# Substitutions in a nanobody against a THAP4-like beta-barrel protein

The target is a THAP4-like heme-binding beta-barrel domain-containing protein from Comamonadaceae.

Target sequence: MDADQLAVAVPGLKRVARPARLAGGLAGLWRGDAVDVAGQHFEPTFFVAGGQLRRVEYAAVTTAADDHGTAAFAALLDWGRRAWGRERLVRDVGSLQASEIASWTVADDLDVYLQRAQTPREASVRLVYKLRQLKDGSEL

Starting nanobody, numbered sequentially along the chain: QLQLVESGGGLVQAGGSMRLSCAASGSVNFVASGWHRQAPGKQRELVAVIGRSSTNYDDSVKGRFTISRDNTKNTVYLQMNSLKVEDTAVYYCARWGLDRLLKPYWGQGTQVTVSS

All structures and binding effects described here are computed predictions, not experimental measurements.

## 1. V31I

The binder's V31, in CDR1, has no consistent contact with the target. If the V31I variant were made, would it lose grip?

No, its grip is predicted to tighten, and it becomes the reference, the design that subsequent variants build on and are compared with. I31 rests against target L110, and the pose shifts. Binder H36 gains a hydrogen bond to the backbone of target R82, while binder R52 and L102 reach target L140 and V35, respectively. The larger side chain may help both directly and by reseating the nanobody.

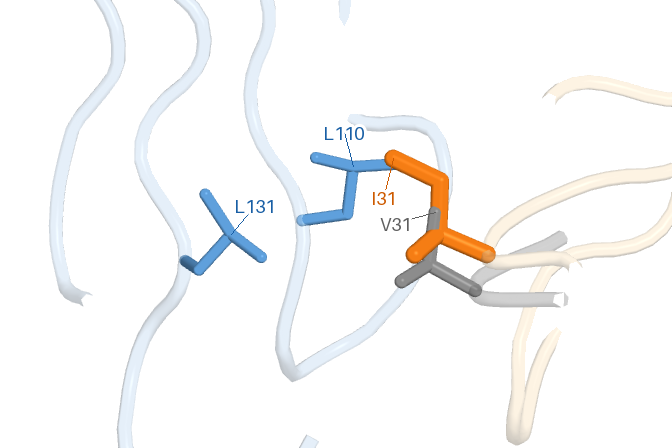
V31I, with the old side chain in gray, the new one in orange, and target L110 and L131 in blue. In every panel, a dashed line is a polar contact in that particular model; the discussion ignores those that don't recur across predictions.

## 2. A32F and L101I

In CDR1, A32 grazes target V106 and L110. In CDR3, L101 lies against target V56, Y58 and Y129, and its backbone hydrogen-bonds to Y129. Could A32F with L101I cost the binder some grip?

Yes, the predicted grip loosens greatly, and the reference stays. No reliable pose emerges, so contacts cannot explain the loss. A bulky ring or a beta-branched isoleucine might fit poorly, but neither is tested alone.

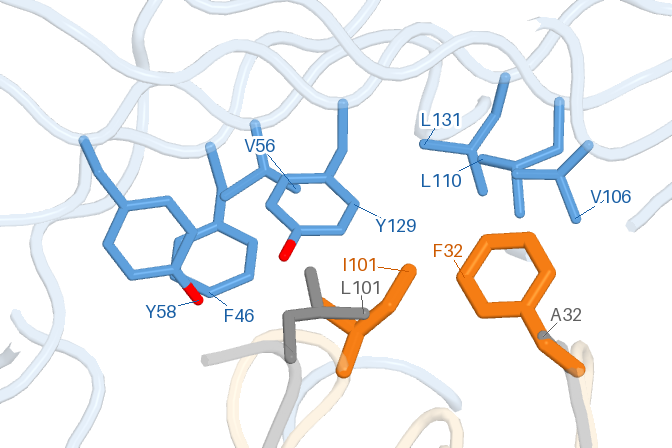
A32F and L101I laid onto the earlier design's pose, with target V56, Y58, V106, L110 and Y129.

## 3. L102P and K103Q

CDR3's L102 sits among target V35, V37, F42, Y58, W79, L127 and Y129. Its neighbor K103 touches target V35 and V37 and hydrogen-bonds to the backbone of D36. Does L102P with K103Q weaken or strengthen the grip?

It strengthens the modelled grip, and both substitutions join the reference. P102 keeps most of the hydrophobic contacts and takes over from binder L101 in making a backbone hydrogen bond to target Y129. The L101 backbone now bonds to target Y58, while Q103 lies against target W79 and hydrogen-bonds to it. Proline may stiffen the loop, and glutamine may suit the tryptophan, but their contributions cannot be separated.

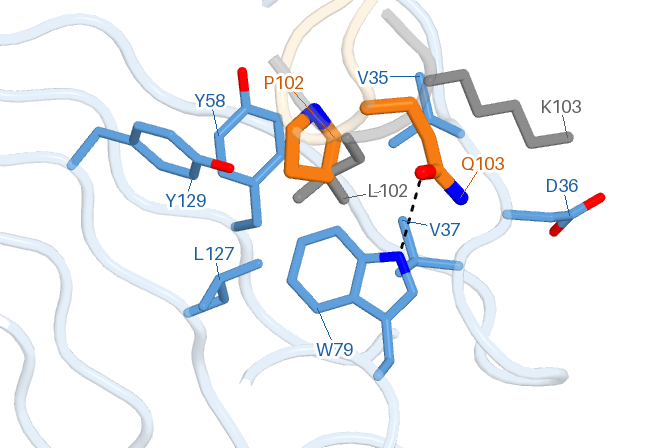
L102P and K103Q with target V35, D36, V37, Y58, W79, L127 and Y129.

## 4. D99R

D99, in CDR3, only brushes target A9 and V10. Would ordering D99R give us a better binder than we have now?

No, the prediction is a worse binder, so D99 stays. The arginine reaches target P11, but binder N29 loses contact with target M1, and the hydrogen bonds from CDR2 to target D109 and T105 disappear. A longer, oppositely charged side chain may nudge the whole nanobody out of position.

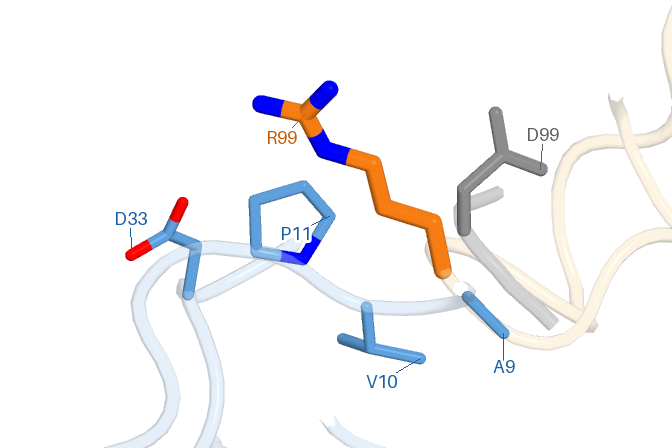
D99R with target A9, V10, P11 and D33.

## 5. G51A

G51, in CDR2, makes faint contact with target A107 and D109. Would you keep the G51A variant or drop it?

Keep it; predicted binding improves, making this the new reference. A51 itself only skims target A107, D109 and L110. Nearby, however, binder S53 and S54 gain hydrogen bonds to target D109, and binder I31 moves from target L110 to Y129. Alanine is less flexible than glycine and may hold CDR2 in a shape that presents its serines to the acidic target loop.

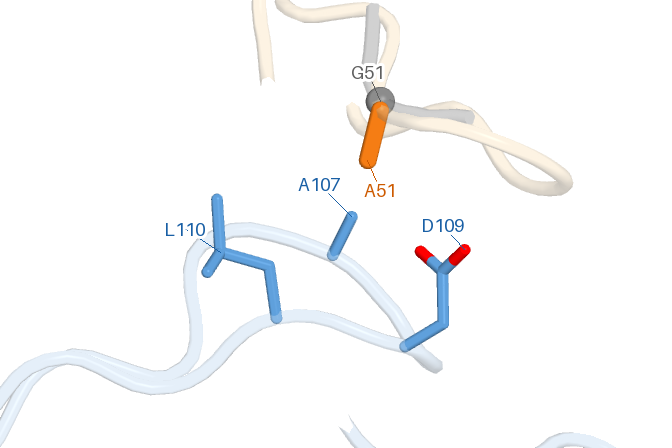
G51A with target A107, D109 and L110.

## 6. L101A

Binder L101 now leans on target Y129 and makes a backbone hydrogen bond to target Y58. Does L101A cost us anything in binding?

Yes, computed binding drops, and the leucine is retained. Alanine preserves the backbone bond but gives up the contact with Y129, and binder N56 loses its bond to target T105. A methyl group is probably too short to cover the aromatic ring.

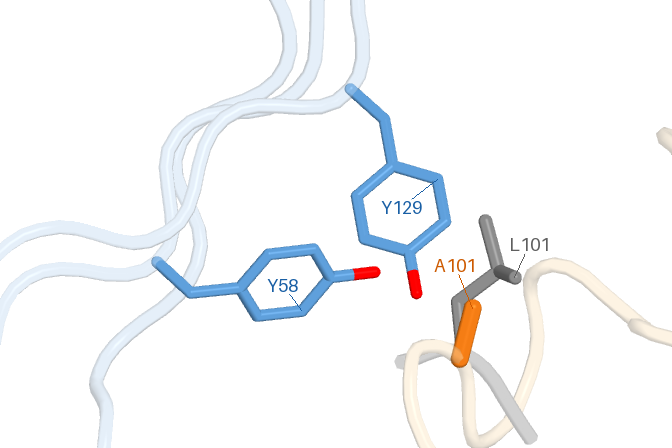
L101A with target Y58 and Y129.

## 7. V49N

V49, in CDR2, sits against V106 on a target strand. If the V49N variant were made, would it lose grip on the target?

Yes, its grip is expected to loosen, so the reference is unchanged. N49 still meets V106, but binder S53 and S54 lose hydrogen bonds to target D109, as does N56 to target T105. A polar amide is probably a poor partner for valine, and the mismatch may unsettle the rest of CDR2.

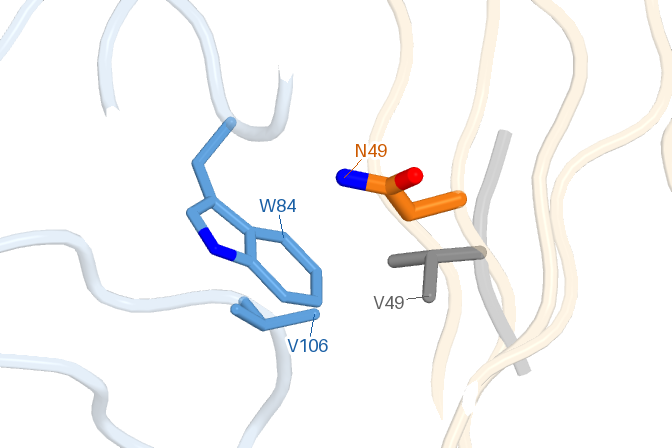
V49N with target W84 and V106.

## 8. S54Y and D99T

In CDR2, S54 touches target D108 and hydrogen-bonds to the backbones of D108 and D109, as well as to the D109 side chain. Binder D99 hardly contacts target A9. Could S54Y with D99T cost some grip?

Yes, the predicted grip loosens sharply, and neither is kept. The variant has no dependable pose to interpret. Tyrosine may be too large for the serine's close polar contacts, although the threonine could also contribute.

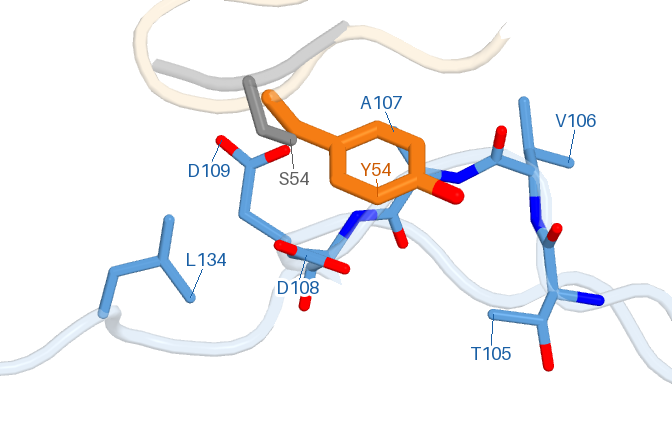
S54Y laid onto the earlier design's pose, with target T105, V106, A107, D108, D109 and L134.

## 9. A51G and W96E

Binder A51 lightly touches target A107, D109 and L110, while W96 in CDR3 rests on W84 in a target helix. Does A51G with W96E weaken or strengthen the grip?

It weakens the computed grip, and the reference stands. E96 makes only glancing contact with target W84 and Y129, and binder S53 loses its hydrogen bonds to target D109. Restoring glycine undoes a favorable substitution, so it is unclear how much the lost aromatic contact adds to the decline.

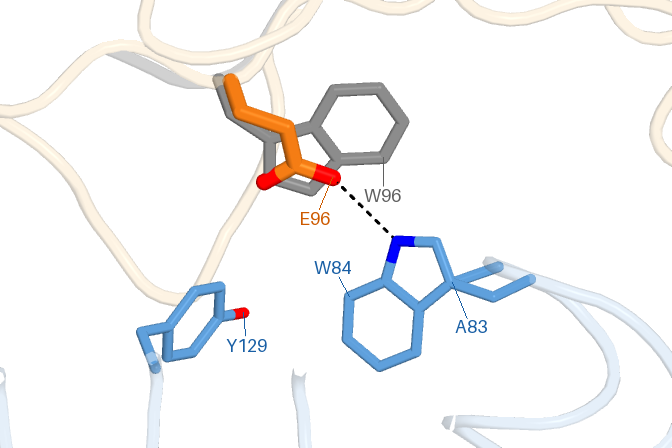
W96E with target A83, W84 and Y129.

## 10. L98K and L101T

In CDR3, L98 nestles against target M1 and L53, while L101 contacts target Y129 and Y58. Would ordering L98K with L101T give us a better binder?

No, it is predicted to be far worse, and both leucines stay. The binder cannot be placed with confidence. Putting a charge and a hydroxyl against nonpolar surfaces is a plausible cause, though either substitution could dominate.

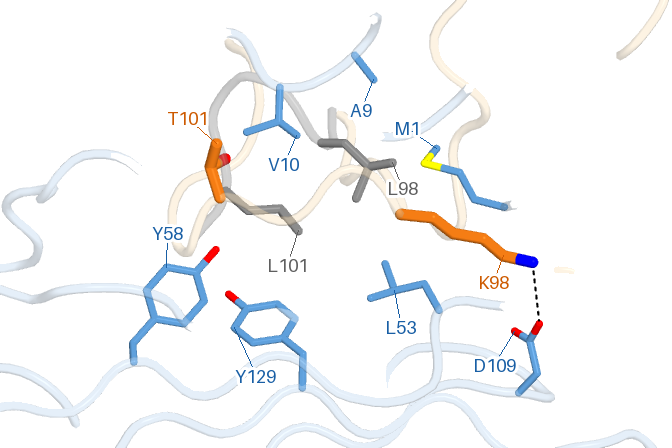
L98K and L101T with target M1, A9, V10, L53, Y58 and Y129.

## 11. I31V and V49L

Binder I31 lies against target Y129 and L131, and binder V49 against target V106. Would you keep a variant carrying I31V and V49L, or drop it?

Drop it; modelled binding suffers badly. V31 leaves those partners and just brushes target L110 and L140. L49 still reaches V106, but binder S53 and S54 lose hydrogen bonds to target D109. Reversing V31I probably accounts for some of the loss, and the longer leucine may also displace CDR2.

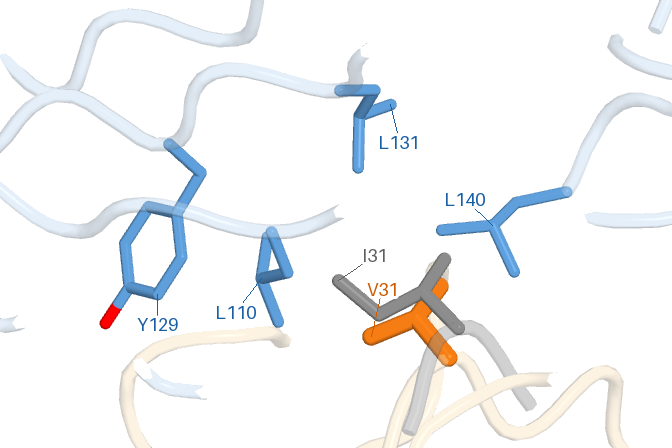
I31V with target L110, Y129, L131 and L140.

## 12. V49A and W96R

Binder V49 and W96 make hydrophobic contacts with target V106 and W84, respectively. Does V49A with W96R cost us anything in binding?

Yes, a great deal of predicted binding is lost, and the pair is set aside. A49 scarcely reaches V106, and the CDR2 serines again lose bonds to target D109. R96 stays against W84 and even adds a hydrogen bond to the backbone of target A83. That bond apparently cannot offset reduced hydrophobic contact at one or both positions.

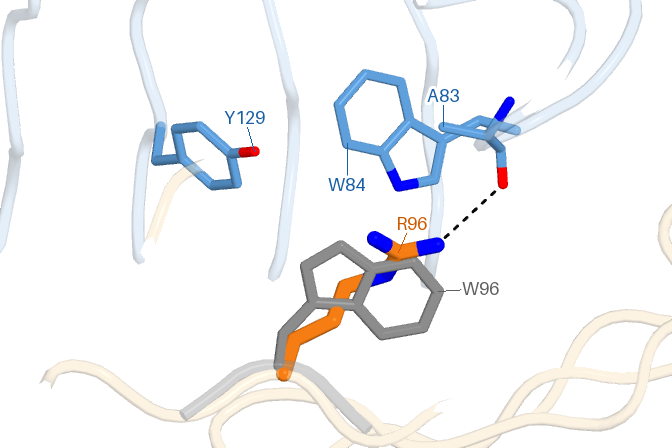
W96R with target A83, W84 and Y129.

## 13. A32K and R52M

A32 in CDR1 grazes target L110, and R52 in CDR2 has marginal contacts with target M1, D109 and L131. If a variant with A32K and R52M were made, would it lose grip?

Yes, its grip is predicted to loosen severely, leaving the reference in place. Without a trustworthy pose, the cause is uncertain. Both variants that enlarge position 32 fare poorly, which hints at limited room, but each carries a second substitution.

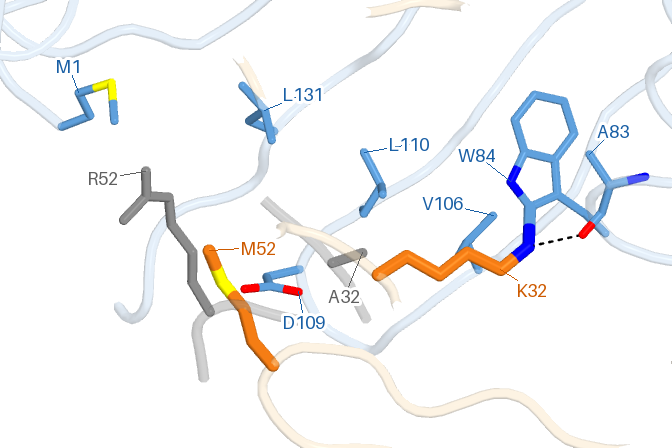
A32K and R52M with target M1, W84, V106, D109, L110 and L131.

## 14. L98Q

Binder L98 contacts two hydrophobic target residues, M1 at the chain's start and L53 on a strand. Could L98Q cost the binder some of its grip?

Yes, the computed grip becomes much looser, so L98 remains. Glutamine still touches M1 but no longer meets L53. Because the two side chains are similar in size, the result suggests that this patch needs a nonpolar partner, which also fits the variant containing L98K.

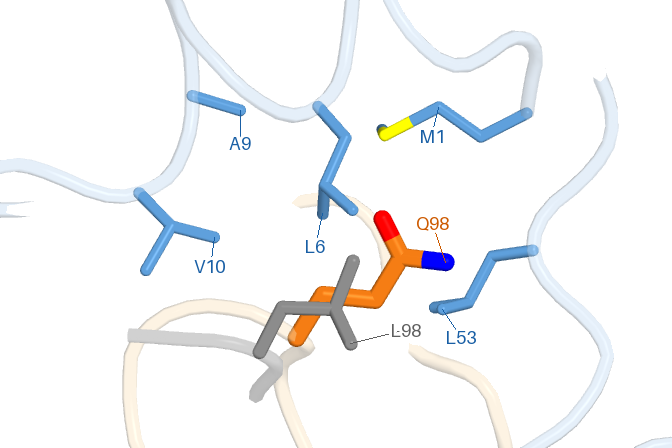
L98Q with target M1, L6, A9, V10 and L53.

## 15. V49L and P102G

Binder V49 touches target V106. Binder P102 sits among target V37, Y58, W79, L127 and Y129, with a backbone hydrogen bond to Y129. Does V49L with P102G weaken or strengthen the grip?

It greatly weakens the predicted grip, and neither is carried forward. G102 retains only faint contacts and loses the hydrogen bond, while L49 switches to target W84. Glycine probably leaves the hydrophobic patch uncovered and the loop more mobile, although V49L may share the blame.

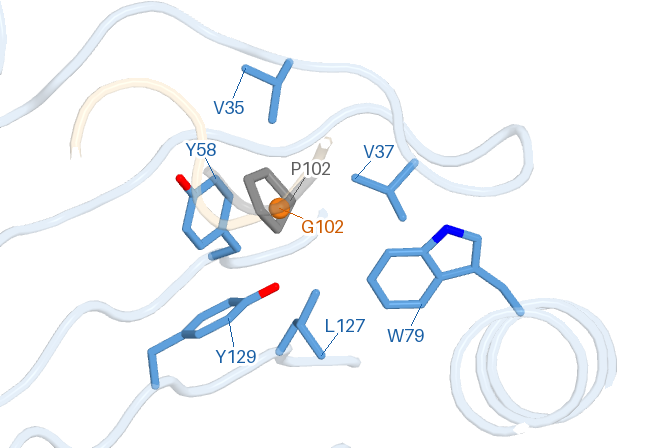
P102G with target V35, V37, Y58, W79, L127 and Y129.

## The best design and what this target wants

The best design overall is variant 5, which carries V31I, G51A, L102P and K103Q and is predicted to bind far better than the starting nanobody.

Its sequence: QLQLVESGGGLVQAGGSMRLSCAASGSVNFIASGWHRQAPGKQRELVAVIARSSTNYDDSVKGRFTISRDNTKNTVYLQMNSLKVEDTAVYYCARWGLDRLPQPYWGQGTQVTVSS

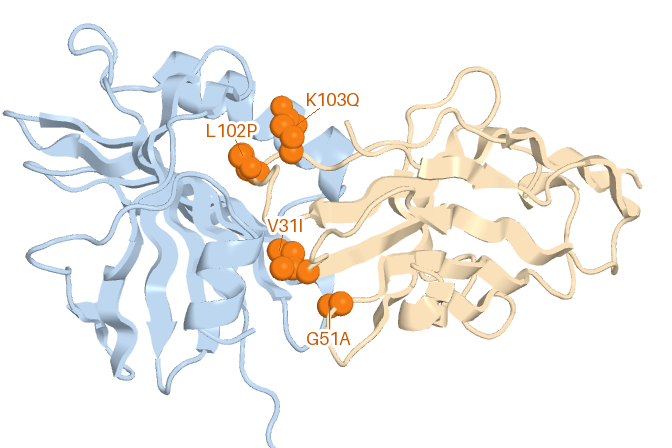
The final complex, with the target in pale blue, the binder in pale orange and the side chains that differ from the start as orange spheres.

The predictions favor a largely hydrophobic CDR3. Leucine at 98 covers target M1 and L53, and leucine at 101 meets target Y129, with single substitutions supporting both. P102 and Q103 are favored as a pair, with proline in the cluster around target Y58, W79 and Y129, and glutamine bonding to W79. Binder W96 and framework L46 both rest on target W84, though W96 is never changed alone and L46 is untested.

In CDR1, the predictions prefer isoleucine to valine at 31, against target Y129 and L131. In CDR2, they favor valine at 49 against target V106 and alanine at 51. Small polar side chains complete that edge, with binder S53 and S54 bonding to the target's D108–D109 loop, and binder N56 to the backbone of target T105 and V106.

The same predictions argue against polar residues at binder positions 49 and 98, shortening 101 to alanine, and arginine at 99. Paired substitutions suggest, less firmly, avoiding bulk at 32 and 54, a change of size at 49, charge at 96 and glycine at 102. Many of the poorer variants also lose CDR2 hydrogen bonds, even when the substitution lies in another loop, so those bonds are worth checking after any change.